# Residue Substitutions in a Minibinder Designed Against LptA

The target is the lipopolysaccharide transport periplasmic protein LptA from *Stenotrophomonas*; the sequence shown may be one domain of it.

Target sequence: MTSTELKSVLATILAPATFVSTLAWSDTARAKTADRGQPMIISSDSTNCNVTANGHCHHRGNVEINQGTLEIRADTAEVQKRNSEIHRITFTGRQATLKQQLDDNTWTDARADRIDYKLSDNLVVLTGNYEVRSIQGTTTGQKMVYNVLTGEIRSGGDGTRVRTVIMPKNSHLPNR

Starting minibinder sequence: DDDDDDIDRLVRELERRGLRDLARLLREQREAVRSGRKPKSVQVSVRRPGSGLSFEVYDTLEEAVEFAREYLAELRAA

Predicted starting complex, target first:
């Protein structure tokens, strides 16, 4: 009763166009908090940088970013600085991929044609045929905005469709 | 030889402090040098004592080792 009723209540209460975003507001969906305290390391085959306070760096070839459990892989990345701090990193690939633990130590995997990490806004934006997978299910669409501090997800409302597959308990084990 | 032993000690200290990405960076750069490959270009962003983010780019093993030693010294002093 409790688990099925909870799923039904959540779906019923939150029947607006943002249904997927409301399900993602669980506090357990937050990106692992300790990751942001770790050094962020970007490695690539080559880098071309403008080192001024508002400059940028272009990373090309086998780009990998690591920060604690956060890992992003791409073909290219552009790092934009503002006031000598990293403001935004844009990753592009065939596709770019992201994985990270959540605070409940489960893993989230994502892929998209482009991933924008907007550090100053605490946002991750997935653009182009994205897929996000977790133990709770899979979401696909064309653009997703994820807030790493709150766990809030927004997708759709732009004329494109969002699809979510929710993994119910034990639904895959009927013996007949 | 003596440099390899020093790097091994540095890597172990980084791992002990939970700085696994820095430890892995040093191992990968050393392996690239040992195998005659070009080391990866690396950019590191860290929060330093005094609340600022720092932004450094390395193309050599020696630069990466120097950064790691300085960062550990800063953490010990904080």
């Amino acid at each position: 009763m409790t688990s099925t009723e909870l799923k039904s209540v959540l779906a019923t209460i939150l029947a607006p166009a943002t249904f997927v975003s409301t399900l993602a507001w669980s506090d357990t969906a937050r990106a692992k908090t300790a990751d942001r305290g770790q050094p962020m390391i970007i490695s690539s085959d080559s880098t071309n940088c403008n080192v001024t306070a508002n400059g940028h760096c272009h990373h090309r070839g086998n780009v990998e970013i690591n920060q604690g459990t956060l890992e992003i892989r791409a073909d290219t990345a552009e790092v934009q600085k503002r006031n000598s701090e990293i403001h935004r990193i844009t990753f592009t690939g065939r596709q770019a991929t992201l994985k990270q633990q959540l605070d409940d130590n489960t893993w989230t995997d994502a892929r998209a044609d482009r991933i924008d990490y907007k550090l100053s806004d605490n946002l991750v934006v997935l653009t182009g045929n994205y897929e996000v997978r977790s133990i709770q299910g899979t979401t696909t669409g064309q653009k997703m905005v994820y807030n790493v501090l709150t766990g809030e997800i927004r997708s759709g409302g732009d004329g494109t469709r969002v699809r979510t597959v929710i993994m119910p308990k034990n639904s895959h084990l009927p013996n007949r | 030889d003596d440099d390899d032993d020093d790097i091994d000690r540095l890597v172990r200290e980084l791992e002990r402090r939970g700085l696994r990405d820095l430890a892995r960076l040093l191992r990968e750069q050393r392996e690239a040098v040992r195998s005659g490959r070009k080391p990866k270009s690396v950019q590191v962003s860290v929060r330093r004592p005094g609340s600022g983010l720092s932004f450094e780019v390395y193309d050599t093993l020696e630069e990466a080792v120097e950064f790691a030693r300085e960062y550990l010294a800063e953490l010990r002093a904080a």

Everything below is computed, not measured: a structure prediction model supplied the complexes, and its judgement of each interface, not an assay, decided which design ranked higher.

## The First Strand and the Loop Before It

In the Q43I mutant, the bond with the target was predicted to be as strong as in the best design so far, which was still the starting design. Gln43 sat on the binder's first strand, its backbone paired with the target's Ile42 and its side chain hydrogen-bonded to His59. Ile43 kept the pairing but lost that side-chain bond and the contact with Val79, while gaining one with Cys57. Nonpolar contact may have offset the lost polar one. Gln43 was retained.

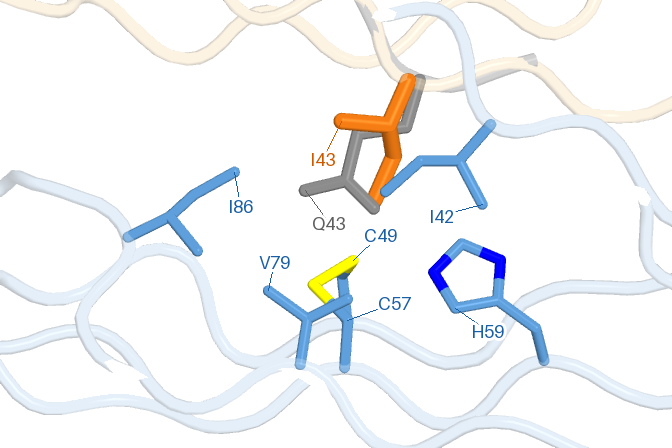
The Q43I substitution, with the old side chain in gray, the new one in orange and the target's Ile42, Cys57, His59 and Val79 among the residues in blue. Throughout, dashed lines are the polar contacts of just the one model drawn; the text counts only contacts that most of the models share.

After G18A/D21E/L22Y/K40R, the binder was predicted to hold the target about as tightly as the best design so far. In the loop before the first strand, Arg40 added a salt bridge with the target's Asp45 and hydrogen bonds to Ser43 and Asn62. On helix 2, however, Glu21 lost Asp21's bond to the Gly68 backbone, and Tyr22 gave up most of Leu22's contact with Pro39 and Ile41. Gains in the loop may have been cancelled by losses on the helix. None of the four was carried forward.

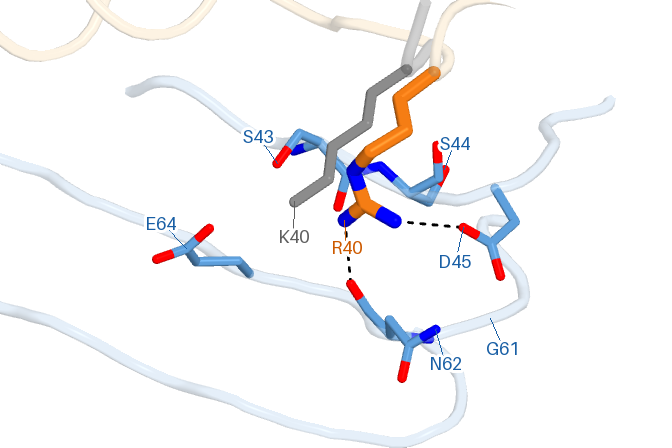
The K40R substitution beside the target's Ser43, Ser44, Asp45 and Asn62.

In the event of K40R/F55H, affinity for the target was expected to increase greatly. Arg40 again paired with Asp45 and bonded to the backbones of Ser43 and Asn62. On the second strand, Phe55 had packed against the target's Cys57, Lys81 and Ile86; His55 kept the last two and added a hydrogen bond to the Ser84 backbone. Arginine's charge suits Asp45, but much the same contacts had brought no net gain in the previous mutant, so the credit cannot be divided. This double mutant became the best design so far.

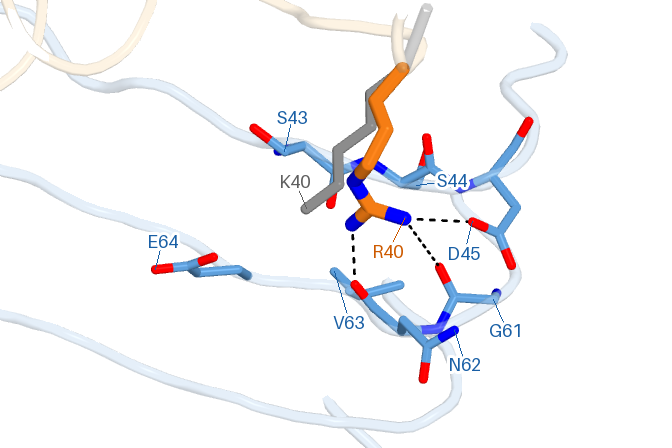
The K40R substitution, here made together with F55H, near the target's Ser43, Asp45 and Asn62.

In the S45Y mutant, the bond with the target was modelled as weaker than in the best design so far. Ser45, on the first strand, paired through its backbone with the target's Met40, and Tyr45 still did. The new ring also reached Ile42 and Ile86, yet neighboring Gln43 lost its side-chain contacts with Ile42 and His59. The bulk of tyrosine probably disturbed the residues around it. Ser45 stayed.

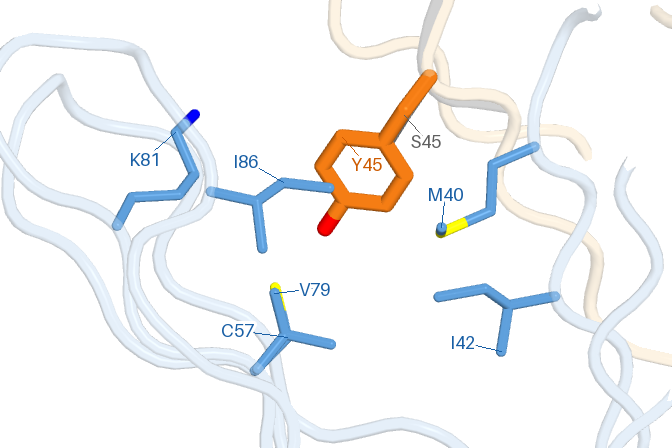
The S45Y substitution near the target's Met40, Ile42 and Ile86.

After S41G, the binder was predicted to hold the target far more loosely than the best design so far. Ser41 opened the first strand, pairing with the target's Ser44 through its backbone while its side chain touched Ser46 and bonded to Thr47. Gly41 kept only the backbone pairing. With no side chain, glycine could not replace the lost contacts, and its flexibility may also have loosened the strand. Ser41 stayed.

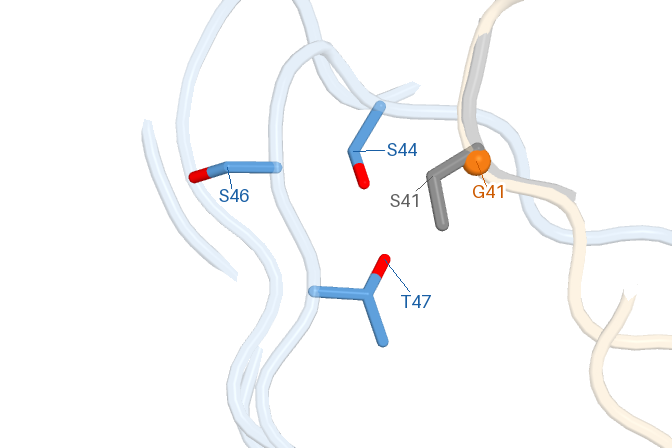
The S41G substitution near the target's Ser44, Ser46 and Thr47.

In the event of Q43L, affinity for the target was expected to rise sharply. Leu43 kept the backbone pairing with Ile42 and the packing against Ile42 and His59, but gave up glutamine's hydrogen bond to His59. A nonpolar side chain probably suits this patch better. Isoleucine, equally nonpolar, had brought no gain in the starting design, so side-chain shape or the changed surroundings may matter too. Leu43 was carried forward.

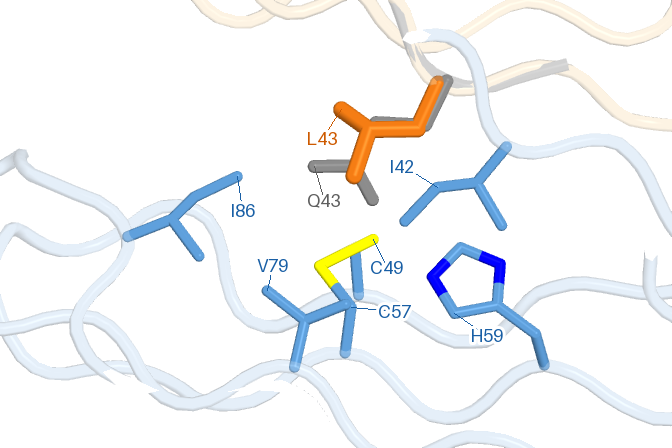
The Q43L substitution near the target's Ile42, His59 and Val79.

## The Second Strand

In the S51P/H55V mutant, the bond with the target was predicted to be far weaker than in the best design so far. Position 51 made no steady contact with the target before or after. Val55 lost the contact with Lys81 and the hydrogen bond to the Ser84 backbone, keeping only Ile86. Proline can also disrupt a strand, so the two effects cannot be separated. Ser51 and His55 stayed.

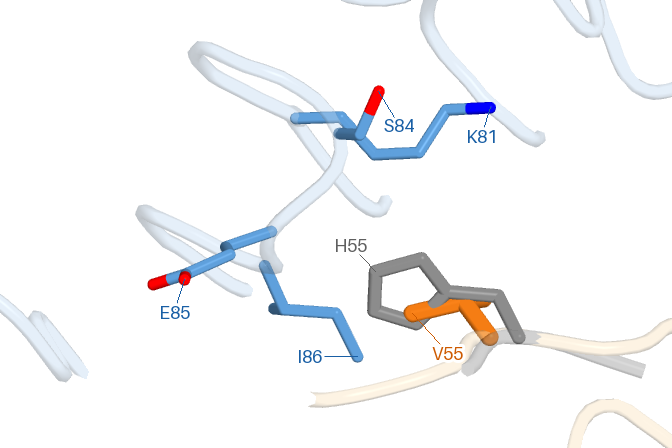
The H55V substitution near the target's Lys81, Ser84 and Ile86.

After L19R/D21K/L43S/V57E, the binder was modelled as holding the target far more loosely than the best design so far. Arg19 still touched the target's Pro39, and Lys21 gained hydrogen bonds to Asn66 and the Gly68 backbone. Ser43, though, kept only its backbone pairing, losing leucine's packing against Ile42 and His59, while Glu57 still lay against Cys49. The small, polar serine is a plausible contributor, but four changes came together. All were dropped.

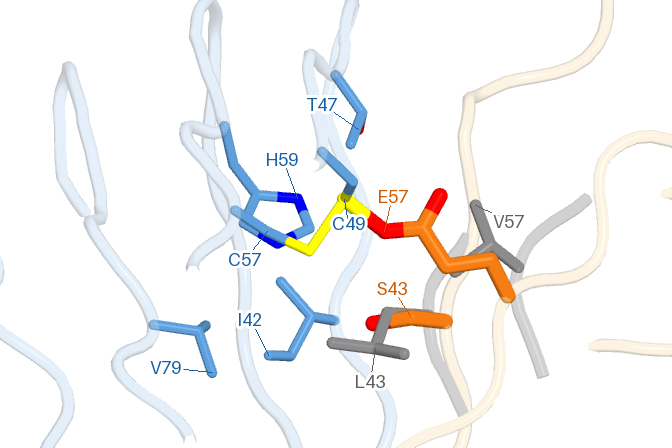
The L43S and V57E substitutions near the target's Ile42, Cys49 and His59.

In the event of L53S/A68V, affinity for the target was expected to fall sharply. On the second strand, Leu53 had packed against the target's Glu85; Ser53 made a hydrogen bond to it instead. Position 68, on helix 3, had no steady contact in either form. Elsewhere, Val44 lost Ile41 and Val57 lost Cys49. The smaller serine may have supported the strand less well, though the contacts do not settle which substitution mattered. Leu53 and Ala68 stayed.

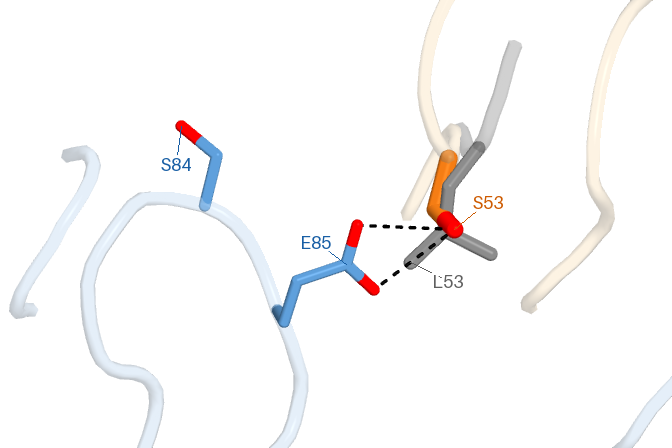
The L53S substitution near the target's Ser84 and Glu85.

In the V57Y mutant, the bond with the target was predicted to be far weaker than in the best design so far. Val57 lay against the target's Cys49 from the second strand, and Tyr57 did too. Contacts even appeared elsewhere, including hydrogen bonds from Asp21 and Arg40 to the backbones of Gly68 and Gly61. The contacts therefore do not explain the drop. Val57 stayed.

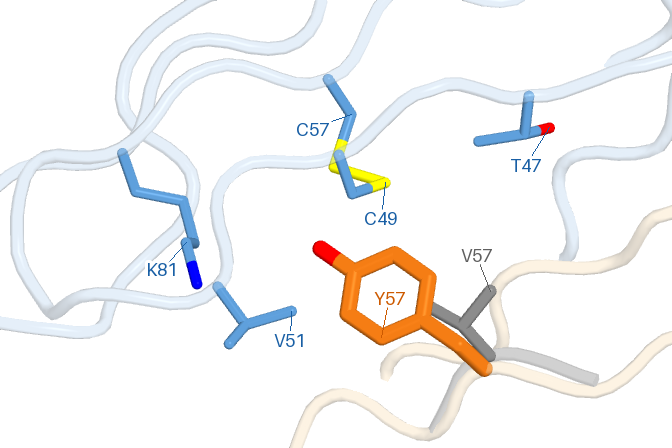
The V57Y substitution near the target's Thr47 and Cys49.

## Helix 2 Alongside the Strands

After D21Y/R40W/L43M/V44W, the binder was expected to hold the target far more loosely than the best design so far. The prediction did not settle on a trustworthy arrangement, so no new contacts can be read. What was replaced is clear: Asp21's contact with Asn66, Arg40's salt bridge with Asp45, and the packing of Leu43 and Val44 on Ile42, His59 and Ile41. The fault cannot be assigned to any one substitution, and all four were dropped.

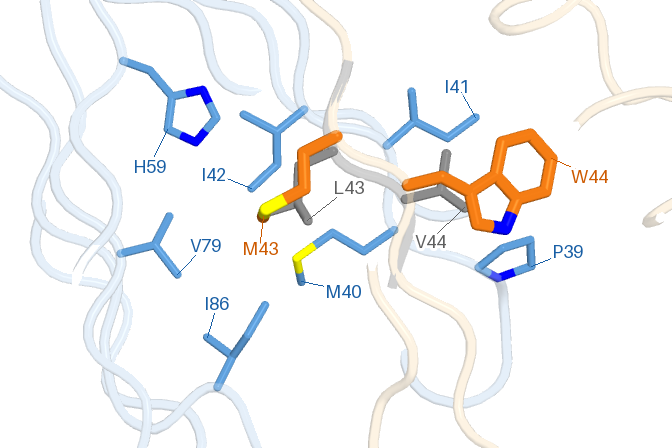
The L43M and V44W substitutions near the target's Ile41, Ile42 and His59.

In the event of L19I/D21R/L25V/L43I, affinity for the target was expected to drop sharply. Ile19 kept Pro39, Val25 packed on Ile41, and Arg21 bonded to Asn66 and the Gly68 backbone. Ile43 exchanged leucine's contact with Ile42 for one with Cys57, though its backbone pairing remained. Arg24 now lay close to the target's Arg73, and this like-charge approach may have cost something. The best design so far was unchanged.

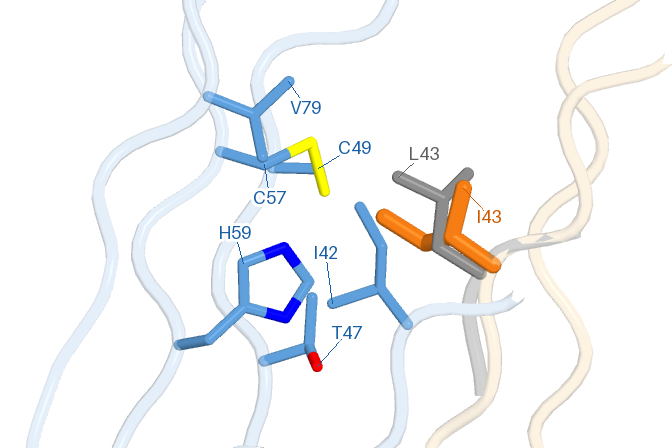
The L43I substitution near the target's Ile42, Cys57 and His59.

In the D21H/H55V/V57Y/Y58F mutant, the bond with the target was predicted to be stronger than in the best design so far. On helix 2, His21 kept Asn66 and added packing and a hydrogen bond to Gly68. Val55 made only slight contacts where His55 had packed and bonded, while Tyr57 moved from Cys49 to Thr47. Position 58 had no steady contact. His21's added polar contact is a possible contributor, but V57Y alone and H55V beside S51P had both ranked far worse, so the benefit belongs to the combination. All four were carried forward.

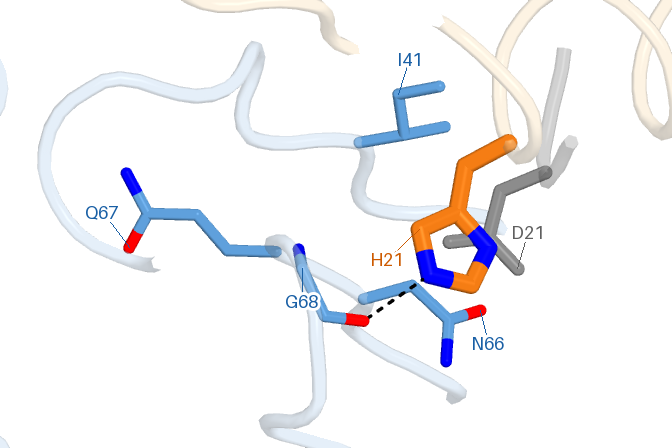
The D21H substitution near the target's Asn66 and Gly68.

After G18N/R40I/V55A/Y57W, the binder was predicted to hold the target more loosely than the best design so far. Asn18 still only brushed Gln38, Ala55 touched little, and Trp57 kept Thr47. Ile40 retained contact with Ser43 but lost every hydrogen bond and the salt bridge with Asp45. An uncharged side chain cannot replace that pairing, a likely though unisolated cost. None was kept.

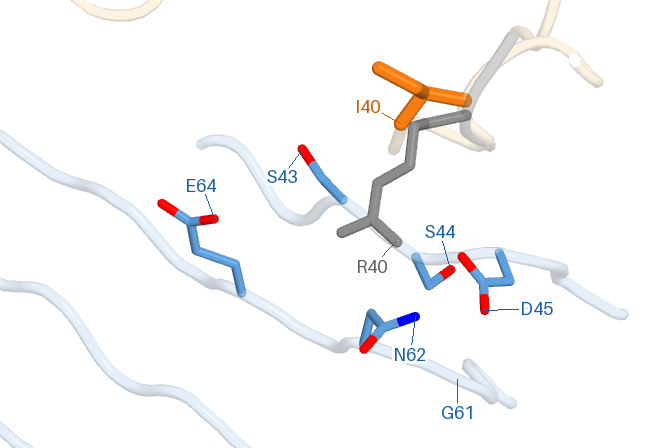
The R40I substitution near the target's Ser43, Asp45, Gly61 and Asn62.

In the event of H21F/V42I, affinity for the target was expected to decrease. Phe21 still packed on Asn66 but lost His21's contact and hydrogen bond with Gly68. Ile42, on the first strand, gained contact with the target's Ser43, while neighboring Val44 lost Ile41. Phenylalanine's inability to make the side-chain hydrogen bond may have contributed, but the pair was not separated. His21 and Val42 stayed.

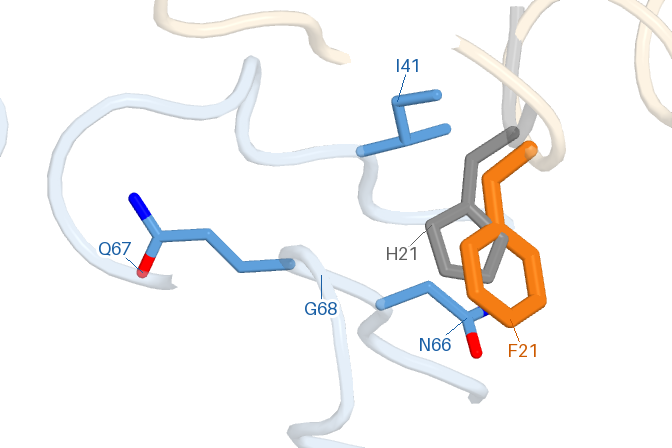
The H21F substitution near the target's Asn66 and Gly68.

In the R24E/R40H/V44I/V55I mutant, the bond with the target was modelled as far weaker than in the best design so far. Arg24's salt bridge with the target's Glu64 vanished, and Glu24 made no steady contact. His40 barely reached Ser44, losing arginine's whole network. Ile44 kept Ile41, and Ile55 gained Lys81, Glu85 and Ile86. Lost charge pairing probably outweighed the added packing. All four were dropped.

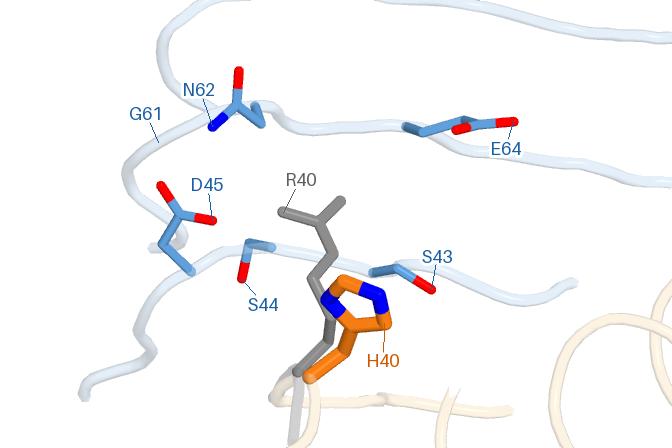
The R40H substitution near the target's Ser43, Ser44, Asp45 and Asn62.

After L43Q, the binder was predicted to hold the target more loosely than the best design so far. Gln43 regained a hydrogen bond to His59 and touched Cys57, keeping Ile42 and Val79, but it lost leucine's packing against His59. Its polar amide probably suits this largely nonpolar patch less well. Leu43 stayed.

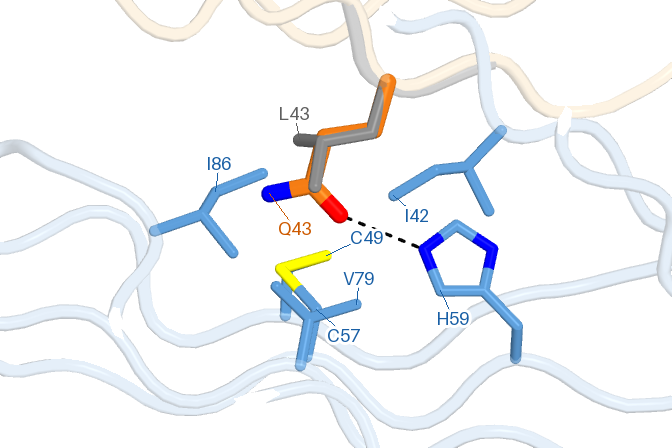
The L43Q substitution near the target's Ile42, Cys57, His59 and Val79.

In the event of D6E/F58Y, affinity for the target was expected to stay put. Neither position, on helix 1 and the second strand, made steady contact with the target in either form. Small shifts elsewhere, with Leu25 gaining Ser43 and His21 losing Gly68, had no clear effect. Both substitutions were left out.

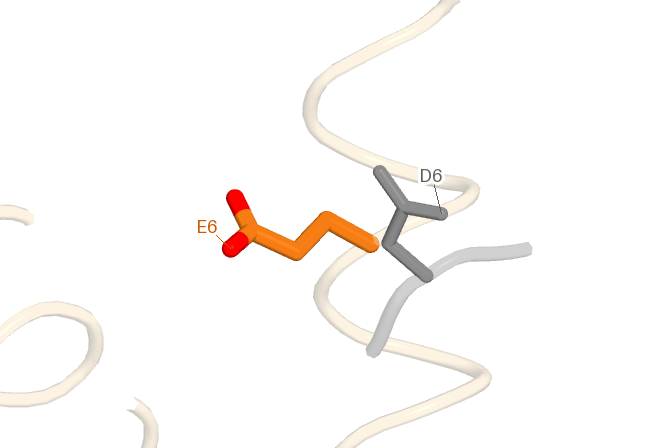
The D6E substitution, with no target residue close enough to be drawn.

The overall best was therefore the D21H/H55V/V57Y/Y58F mutant, built on K40R and Q43L. Its predicted bond was far stronger than that of the starting design.

Final minibinder sequence: DDDDDDIDRLVRELERRGLRHLARLLREQREAVRSGRKPRSVLVSVRRPGSGLSVEYFDTLEEAVEFAREYLAELRAA

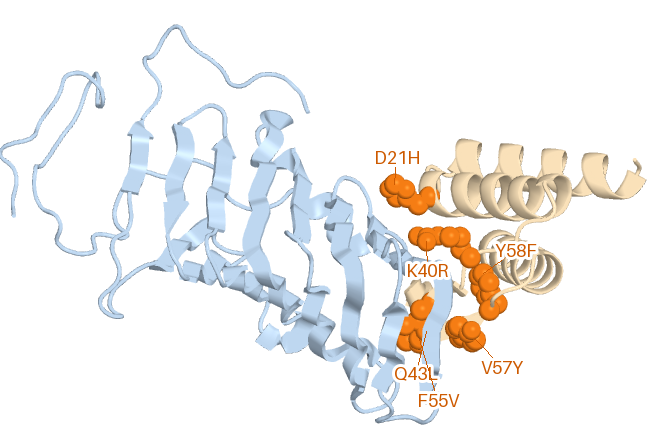
The whole final complex, with the target in pale blue, the binder in pale orange and the side chains that differ from the start as orange spheres.

## What This Face of LptA Asks of a Binder

The predictions favor a first strand that pairs with the target's Met40, Ile42 and Ser44 and carries well-matched side chains. Position 43 has the clearest preference: leucine over glutamine, tested in both directions. Isoleucine was no better than glutamine at the start, so being nonpolar is not enough. Small serine suits positions 41 and 45, where glycine and tyrosine respectively ranked lower on their own.

At position 40, arginine is favored for its charge pairing with Asp45 and its polar contacts with Ser43 and Asn62. Isoleucine, histidine and tryptophan all appeared in weaker mutants, though never alone. Arg24, facing Glu64, is worth keeping on similar grounds. At position 21, histidine's contacts with Asn66 and Gly68 accompanied the best result, again without isolation.

The second strand calls for caution. Leu53 appears worth keeping, but valine at 55 and tyrosine at 57 did well only in a particular combination. The predictions advise against judging such positions by contacts alone, or assuming that a substitution will behave the same way in a different background.